# Recognition of a Bacteroidia ATPase by a helical minibinder

The target is an ATPase from Bacteroidia, or possibly a single domain of it.

Target sequence: MSLKEFKTRIKIKADIEDVFAAFTNPFTIELWSGYPAVMPSTPGEEFSLWEDDIVGKLLELEANSTIVQEWYFGEQSQASIATLKFFPQGATVQIDLIHTNIPEEAFEDVTEGWTRYYLGAIKEFLEVE

The site combines hydrophobic target residues (Ala21, Phe27, Leu31, Trp32, Phe125, Leu126 and Val128) with acidic ones (Asp18, Glu30, Glu124, Glu127 and Glu129) and the polar Asn25 and Thr28. Asn25 and residues 127 to 129 lie in loops, and the rest in helices. The binder is a 63-residue protein that meets this surface with two helices.

Starting binder: MSALEISADDDDDIILMMIRAYLRALDRLEANGADPEEIEELRAKLRELYREYREARAARRRR

Backbone model:
């Protein structure tokens, strides 16, 4: 089985508290995603996005700084880990994503999902024109 | 009229700022144990407001 890694960086013109809430607040997630969300604030609890299309477990949460999640892809000997780091930079927030151990058969869908439906949707939700 | 009944012709910047302010107010209402029915009414209005805003914004971006 081949496992792949995805790295990307985006910048969002918004306050760090608003940016972080867009990843962590279940109702805010529902607004930008269009679907009800389960997104806990306690490490060890499970999340579910897009009607169970994306499910996993919250591993770490540091306010306005870091989110670490395990994403479930069925039976895998190595956990798939998504790490988001937030860096306020004046009027913008830089977000670094590293997502490891993505099954090759899911890689294209996961990377398109991150760039178009997750990070891209949040950027559009938060940025004024 | 409530602030949630924002016209599609309003400035995009103002509308998004209002949506974000209402989201923060909703968080405070929940933290303070506000009536669940009041909370859900505000959520329903925010869903409608954001959906209408997105549709109007997309229409203005087309050439």
């Amino acid at each position: 089985m081949s496992l792949k890694e995805f790295k990307t960086r985006i910048k969002i013109k918004a306050d760090i508290e608003d940016v972080f809430a867009a990843f962590t607040n279940p109702f805010t997630i529902e607004l930008w995603s269009g679907y009800p969300a389960v997104m806990p604030s306690t490490p060890g609890e499970e999340f579910s996005l897009w009607e169970d299309d994306i499910v996993g477990k919250l591993l770490e949460l540091e306010a306005n700084s870091t989110i670490v999640q395990e994403w479930y892809f069925g039976e895998q000997s190595q956990a798939s880990i998504a790490t988001l780091k937030f860096f306020p930079q004046g009027a913008t927030v830089q977000i670094d994503l590293i997502h490891t151990n993505i099954p090759e058969e899911a890689f294209e869908d996961v990377t398109e999902g991150w760039t178009r439906y997750y990070l891209g949707a949040i950027k559009e939700f938060l940025e004024v024109e | 009229m409530s602030a949630l009944e924002i016209s599609a012709d309003d400035d995009d910047d103002i509308i998004l700022m209002m949506i974000r302010a209402y989201l923060r107010a909703l968080d405070r209402l929940e933290a303070n144990g506000a009536d669940p029915e009041e909370i859900e009414e505000l959520r329903a209005k925010l869903r409608e407001l954001y959906r209408e805003y997105r549709e109007a914004r997309a229409a203005r971006r087309r050439r």

All structures and outcomes here are computed predictions of the interface, not measurements. Each candidate mutates the working design, the best binder so far, and is compared with it.

## Around the target's Phe125 and Phe27

The first candidate changes Arg20 to His in helix 1. The arginine rests against the target's Asp18 and Leu126 and hydrogen-bonds to the Leu126 backbone. The mutation makes for a better predicted binder and joins the working design.

Histidine keeps the Leu126 contact but bonds to the backbone of the target's Phe125. The binder's Leu16 now also reaches Phe125, and its Met17 reaches Val128, although Arg57 and Arg61 lose their bonds to the target's Glu124. The compact ring may let helix 1 settle more closely.

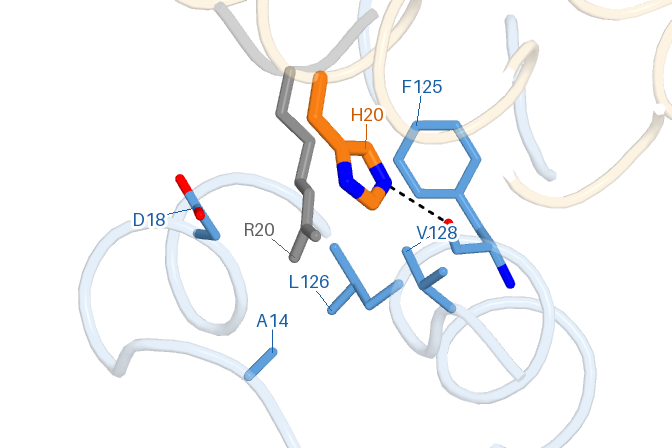
Arg20 to His near the target's Asp18, Phe125 and Leu126, with the old side chain in gray, the new one in orange and target residues in blue. In every panel, a dashed line is a polar contact in that particular model; the discussion ignores those that don't recur across predictions.

The next candidate pairs Met17 to Arg in helix 1 with Leu46 to Val in helix 2. The old residues touch the target's Val128 and Phe27, respectively. This variant is predicted to outperform the working design, and both mutations are carried forward.

Both contacts survive, and Arg17 adds a hydrogen bond to the backbone of the target's Glu129. The binder's Glu30 gains a bond to the target's Asn25, while Asp13 lets go of Glu129 and Arg47 loses its salt bridge to the target's Glu30. A positive charge plausibly suits the target's acidic tail, but the two mutations cannot be credited separately.

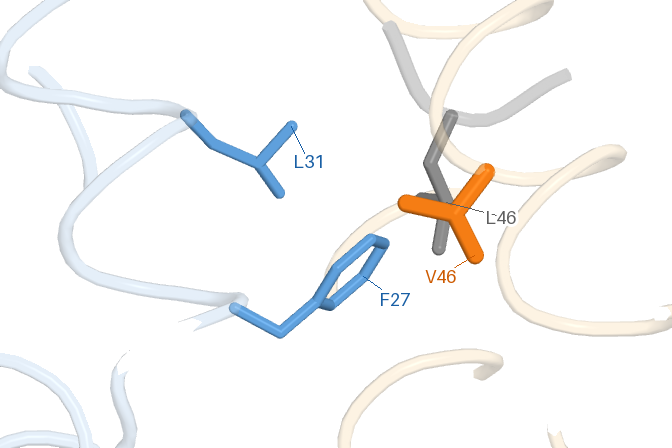
Leu46 to Val beside the target's Phe27 and Leu31.

Ile19, in helix 1, lies against the target's Phe125. Changing Ile19 to Leu seems to hurt predicted binding badly. Leucine still touches Phe125, and the binder's Glu30 loses its bond to Asn25, which hardly explains so large a drop. The position of the side chain's branch may matter to the fit.

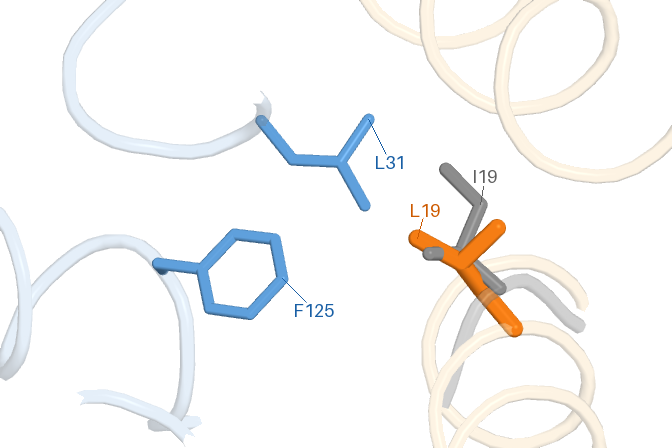
Ile19 to Leu beside the target's Leu31 and Phe125.

Leu23, one turn along, nestles among the target's Phe27, Leu31 and Phe125. The Leu23 to Phe form is predicted to perform far worse than the working design. No reliable binding arrangement emerges, perhaps because a rigid ring is too bulky for the space that leucine fills.

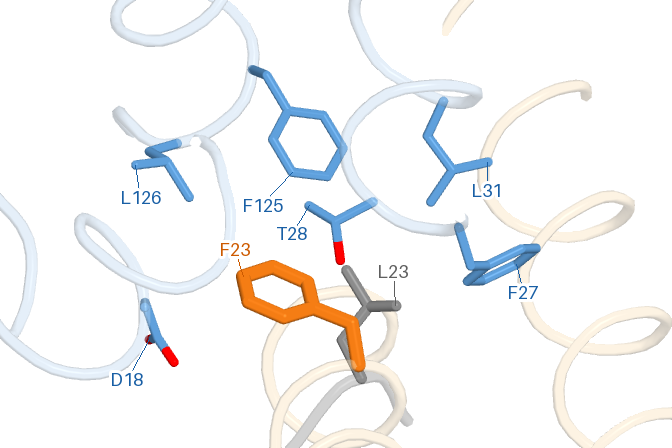
Leu23 to Phe among the target's Phe27, Leu31 and Phe125.

Another candidate combines Arg17 to Met with Ile19 to Leu. Arg17 touches the target's Val128 and bonds to the Glu129 backbone, while Ile19 meets Phe125. The pair makes for a worse predicted binder.

The hydrophobic contacts remain, but the backbone bond disappears, as does the bond from the binder's Glu30 to Asn25. Asp13 regains contact with the target's Glu129. The decline is milder than with Leu19 alone, so it cannot simply be blamed on losing the arginine.

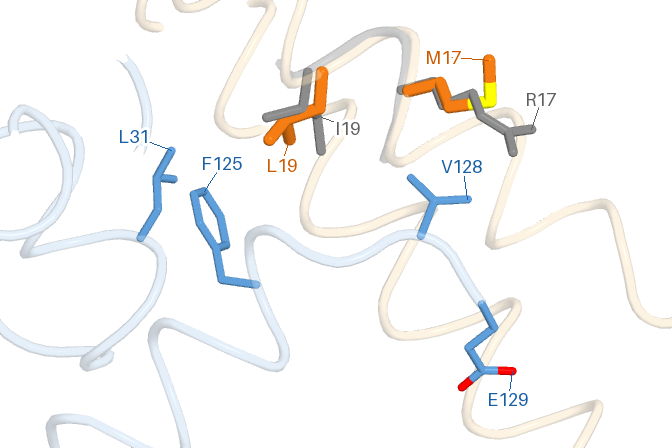
Arg17 to Met and Ile19 to Leu, with the target's Leu31, Phe125, Val128 and Glu129.

## The polar rim

Arg24 in helix 1 forms a salt bridge with the target's Asp18, and Arg43 in helix 2 leans on Phe27. A variant with Arg24 to Asn and Arg43 to Ile is predicted to fall far below the working design. Its placement on the target is uncertain. Short, neutral asparagine cannot make the salt bridge, a plausible cost, though the isoleucine may contribute too.

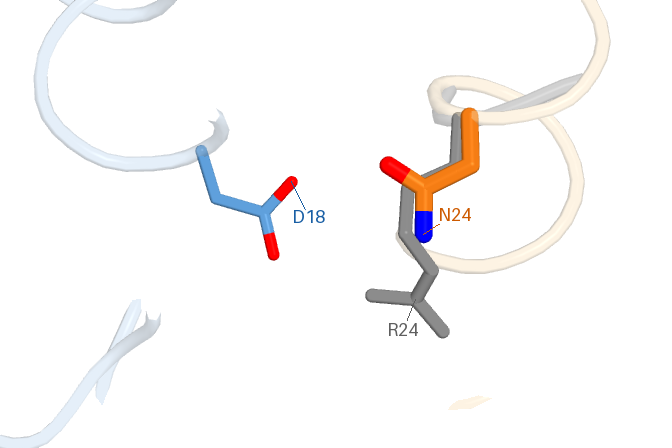
Arg24 to Asn near the target's Asp18, with the variant laid onto the earlier design's pose.

Next come Asp13 to Arg and Asp27 to Ile, both in helix 1. Asp13 touches the target's Val128, while Asp27 now only grazes Ala21 and Asn25. Together the changes seem to help predicted binding, and both enter the working design.

The new residues touch the same neighbors as the old, so contacts do not explain the gain. Electrostatics might: the binder sheds two negative charges and gains a positive one while facing an acidic surface. Which mutation matters more is unresolved.

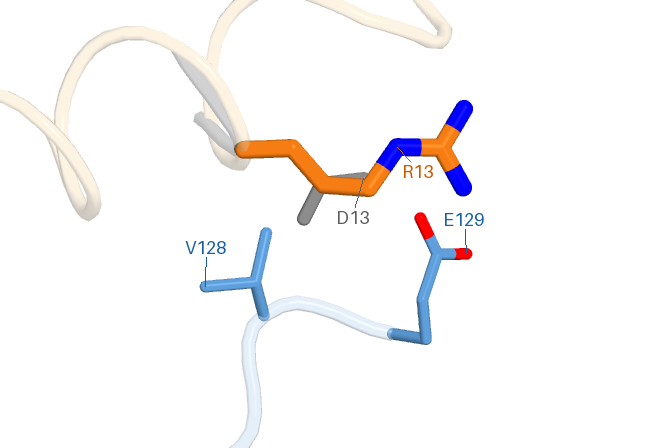
Asp13 to Arg beside the target's Val128 and Glu129.

## Facing the target's Leu31 and Phe27

Tyr50, in helix 2, sits against the target's Leu31 and Phe125 and hydrogen-bonds to the Leu31 backbone. The Tyr50 to Lys form is computed to bind far less well than the working design, and no dependable complex is found. Lysine probably cannot replace the ring's broad surface, and it brings a charge to a hydrophobic patch.

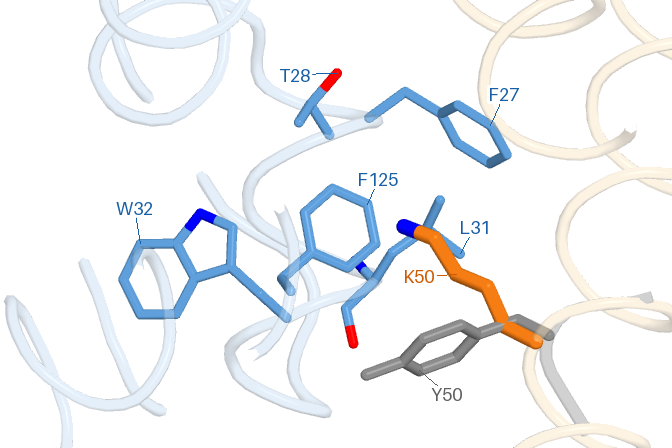
Tyr50 to Lys near the target's Leu31, Trp32 and Phe125, with the variant laid onto the earlier design's pose.

Leu26, in helix 1, covers part of the target's Phe27. Trimming Leu26 to Ala makes for a much worse predicted binder. Alanine has no consistent contact with the target, and the binder's Arg24 no longer rests against Asp18. A methyl group is probably too short to shield Phe27 from water.

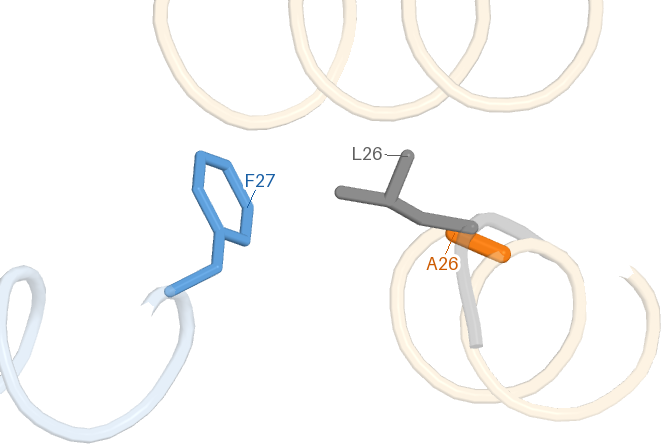
Leu26 to Ala beside the target's Phe27.

Arg43 to Lys and Tyr50 to Arg together alter the helix 2 residues that meet the target's Phe27 and its Leu31 and Phe125, respectively. The variant scores far below the working design in prediction, with no convincing docked position. The arginine repeats the exchange of an aromatic ring for a charge and is the likelier cause, although it is not isolated here.

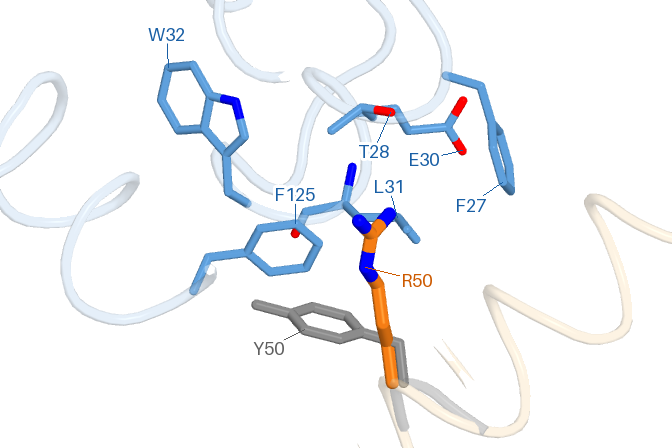
Tyr50 to Arg near the target's Leu31, Trp32 and Phe125, with the variant laid onto the earlier design's pose.

Tyr53, a turn further along helix 2, makes no lasting contact with the target. Changing Tyr53 to Arg appears to weaken predicted binding severely. The arginine finds the target's Tyr117, but the binder shifts: Leu16, Arg17 and His20 lose their hold on the target's Phe125, Val128 and Leu126, respectively. Tyr53 may support the binder's own shape, or the new contact may draw it out of position.

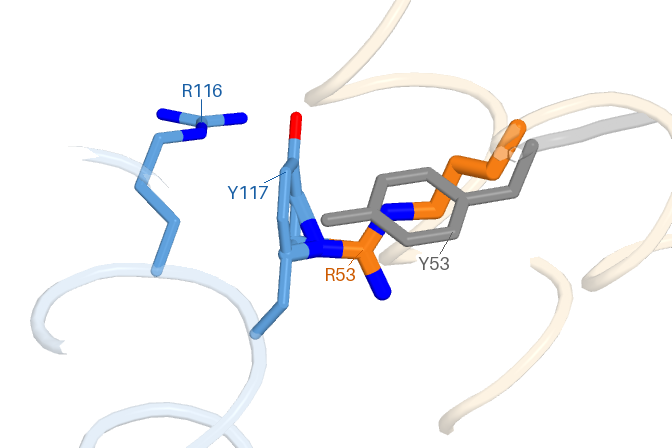
Tyr53 to Arg near the target's Arg116 and Tyr117, with the old binder laid onto the new pose.

The following candidate joins Tyr50 to Arg with Tyr53 to Asn, replacing both the ring on the target's Leu31 and Phe125 and its neighbor without steady contacts. This form is expected to perform far worse than the working design. It cannot be placed with confidence, which fits a need for tyrosine at either position or both.

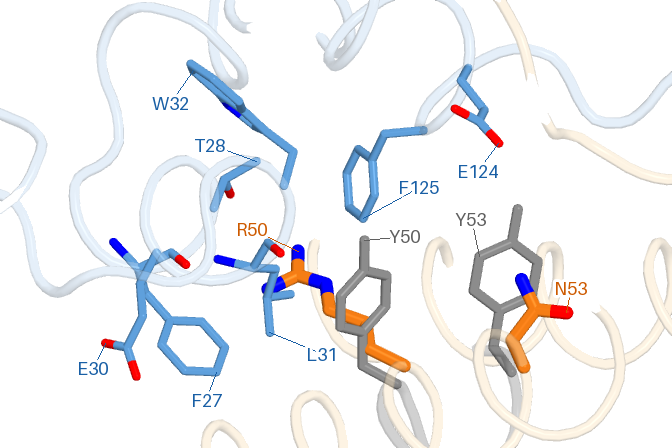
Tyr50 to Arg and Tyr53 to Asn near the target's Leu31, Glu124 and Phe125, with the variant laid onto the earlier design's pose.

Arg43, which lies along the target's Phe27, is then mutated alone. Arg43 to Gln leaves predicted binding about the same, and the working design keeps arginine. Glutamine preserves the Phe27 contact, suggesting that the side chain's carbon stretch matters more here than its charge.

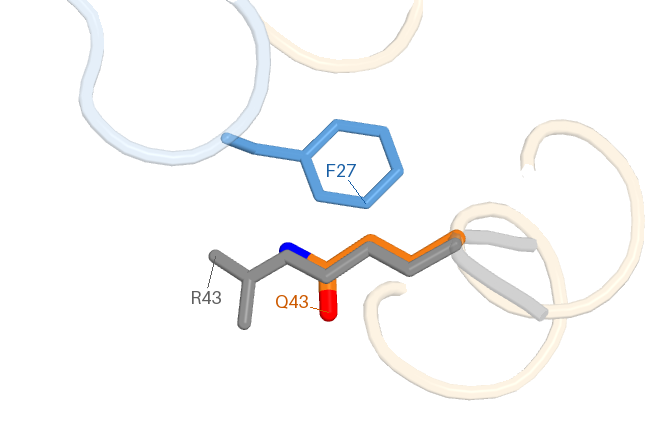
Arg43 to Gln beside the target's Phe27.

Ala21 to Val, at a helix 1 position with no regular target contact, is combined with Tyr50 to Arg, at the contact with the target's Leu31 and Phe125. The variant is predicted to do far worse than the working design and yields no trustworthy complex. Every candidate lacking Tyr50 behaves this way, so the result says little about the valine.

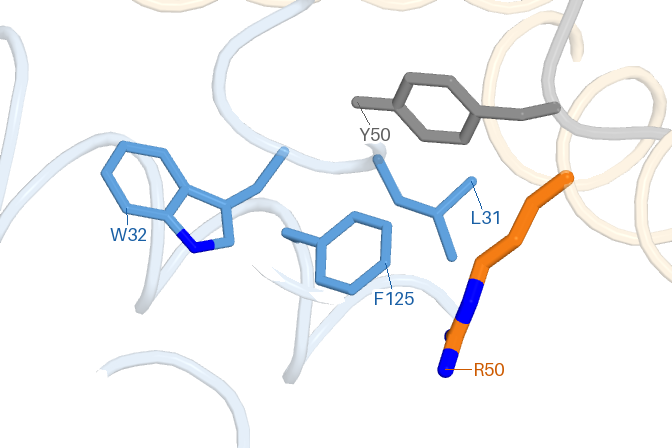
Tyr50 to Arg beside the target's Leu31, Trp32 and Phe125.

## The target's C-terminal residues and Asn25

His20 touches the target's Phe125 and Leu126 and bonds to the Phe125 backbone, while Arg57 in helix 2 now forms a salt bridge with Glu124. Changing His20 to Met along with Arg57 to Val seems to hurt predicted binding.

Methionine touches the target's Asp18, Phe125 and Leu126 but cannot supply the hydrogen bond, and valine makes no steady contact. The binder's Leu16 and Leu23 also lose Phe125, and Arg17 loses Val128. Removing either polar anchor could account for this loosening.

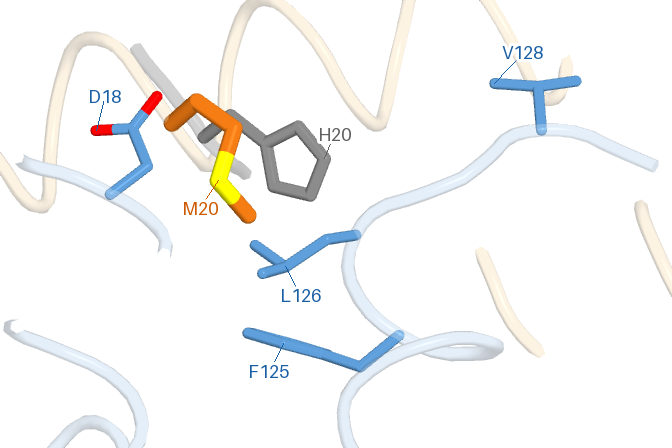
His20 to Met near the target's Asp18, Phe125 and Leu126.

In helix 1, Arg13 lies on the target's Val128, and the binder's Glu30 bonds to the target's Asn25. The form with Arg13 to Trp and Glu30 to Gly is predicted to be much poorer than the working design, with no well-defined binding mode. Tryptophan removes a positive charge near the target's acidic tail, while glycine forfeits the hydrogen bond and tends to destabilize helices. Either could be responsible.

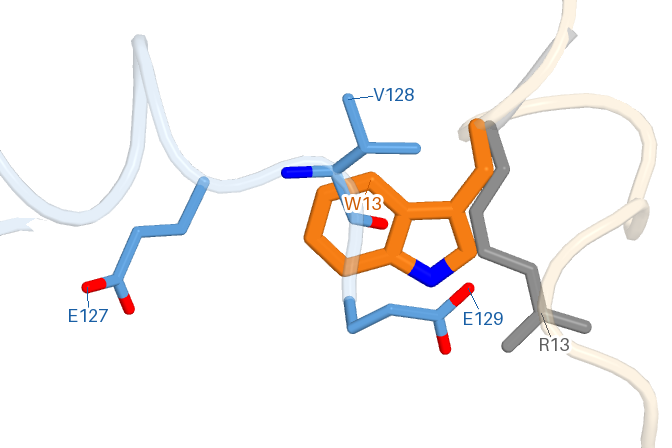
Arg13 to Trp near the target's Glu127, Val128 and Glu129, with the variant laid onto the earlier design's pose.

Arg57, the salt-bridge partner of the target's Glu124, is next varied alone. Arg57 to Lys makes for an essentially unchanged binder in the prediction, and arginine stays. Lysine maintains the bridge, so either long, positive side chain appears adequate.

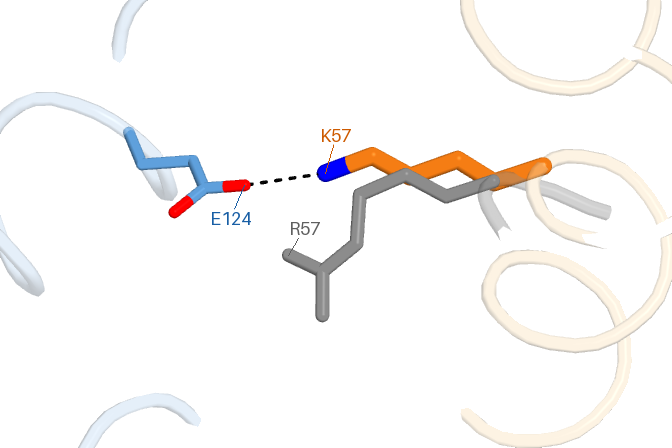
Arg57 to Lys beside the target's Glu124.

The binder's Glu30 to Arg and Arg57 to Gly replace the partners of the target's Asn25 and Glu124, respectively. This variant is predicted to perform far worse than the working design, and its position on the target is unresolved. The charge reversal may disrupt the Asn25 bond, while glycine removes the salt bridge and may loosen helix 2. Their effects cannot be separated.

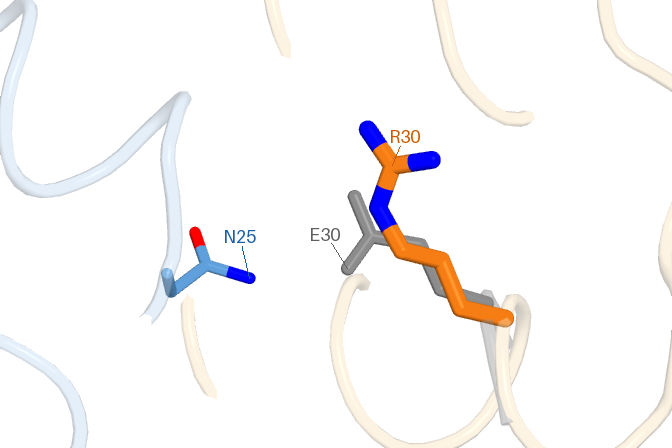
The binder's Glu30 to Arg near the target's Asn25, with the variant laid onto the earlier design's pose.

## What the site asks of a binder

The best design carries Asp13 to Arg, Met17 to Arg, Arg20 to His, Asp27 to Ile and Leu46 to Val. It is predicted to bind far better than the starting design, with a confidently modelled interface.

Final binder: MSALEISADDDDRIILRMIHAYLRALIRLEANGADPEEIEELRAKVRELYREYREARAARRRR

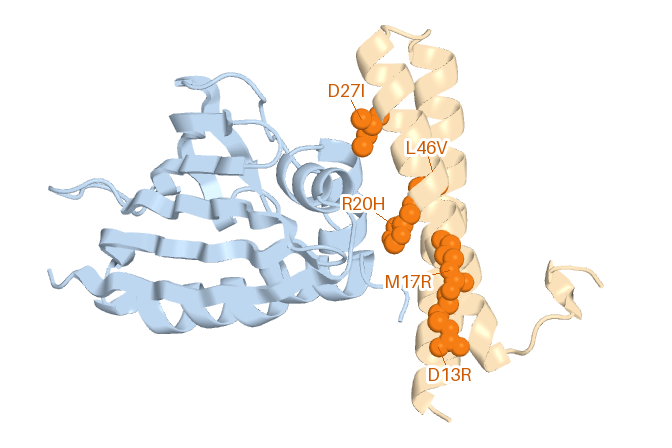
The final complex, with the target in pale blue, the binder in pale orange and side chains that differ from the start as orange spheres.

The predictions favor a closely fitted hydrophobic center. The binder's Ile19, Leu23, Leu26 and Tyr50 cover the target's Phe27, Leu31 and Phe125, supported by Leu16 and Val46. His20 and Tyr50 each pair a ring with a hydrogen bond to the target's backbone.

Around this center, the predictions favor positive charge facing the target's acids: Arg24 at Asp18, Arg47 at Glu30, Arg57 and Arg61 at Glu124, and Arg13 and Arg17 near the tail. The binder's Glu30 supplies a polar partner for Asn25. Much of the evidence for this rim comes from paired mutations and is less certain. Binder position 57 accepts lysine, and position 43 accepts glutamine.

The predictions argue against leucine at binder position 19, added bulk at 23, a small residue at 26, and a positive charge in place of Tyr50 or Tyr53. Even on this acidic target, they favor keeping charge at the rim and preserving the shape of the center.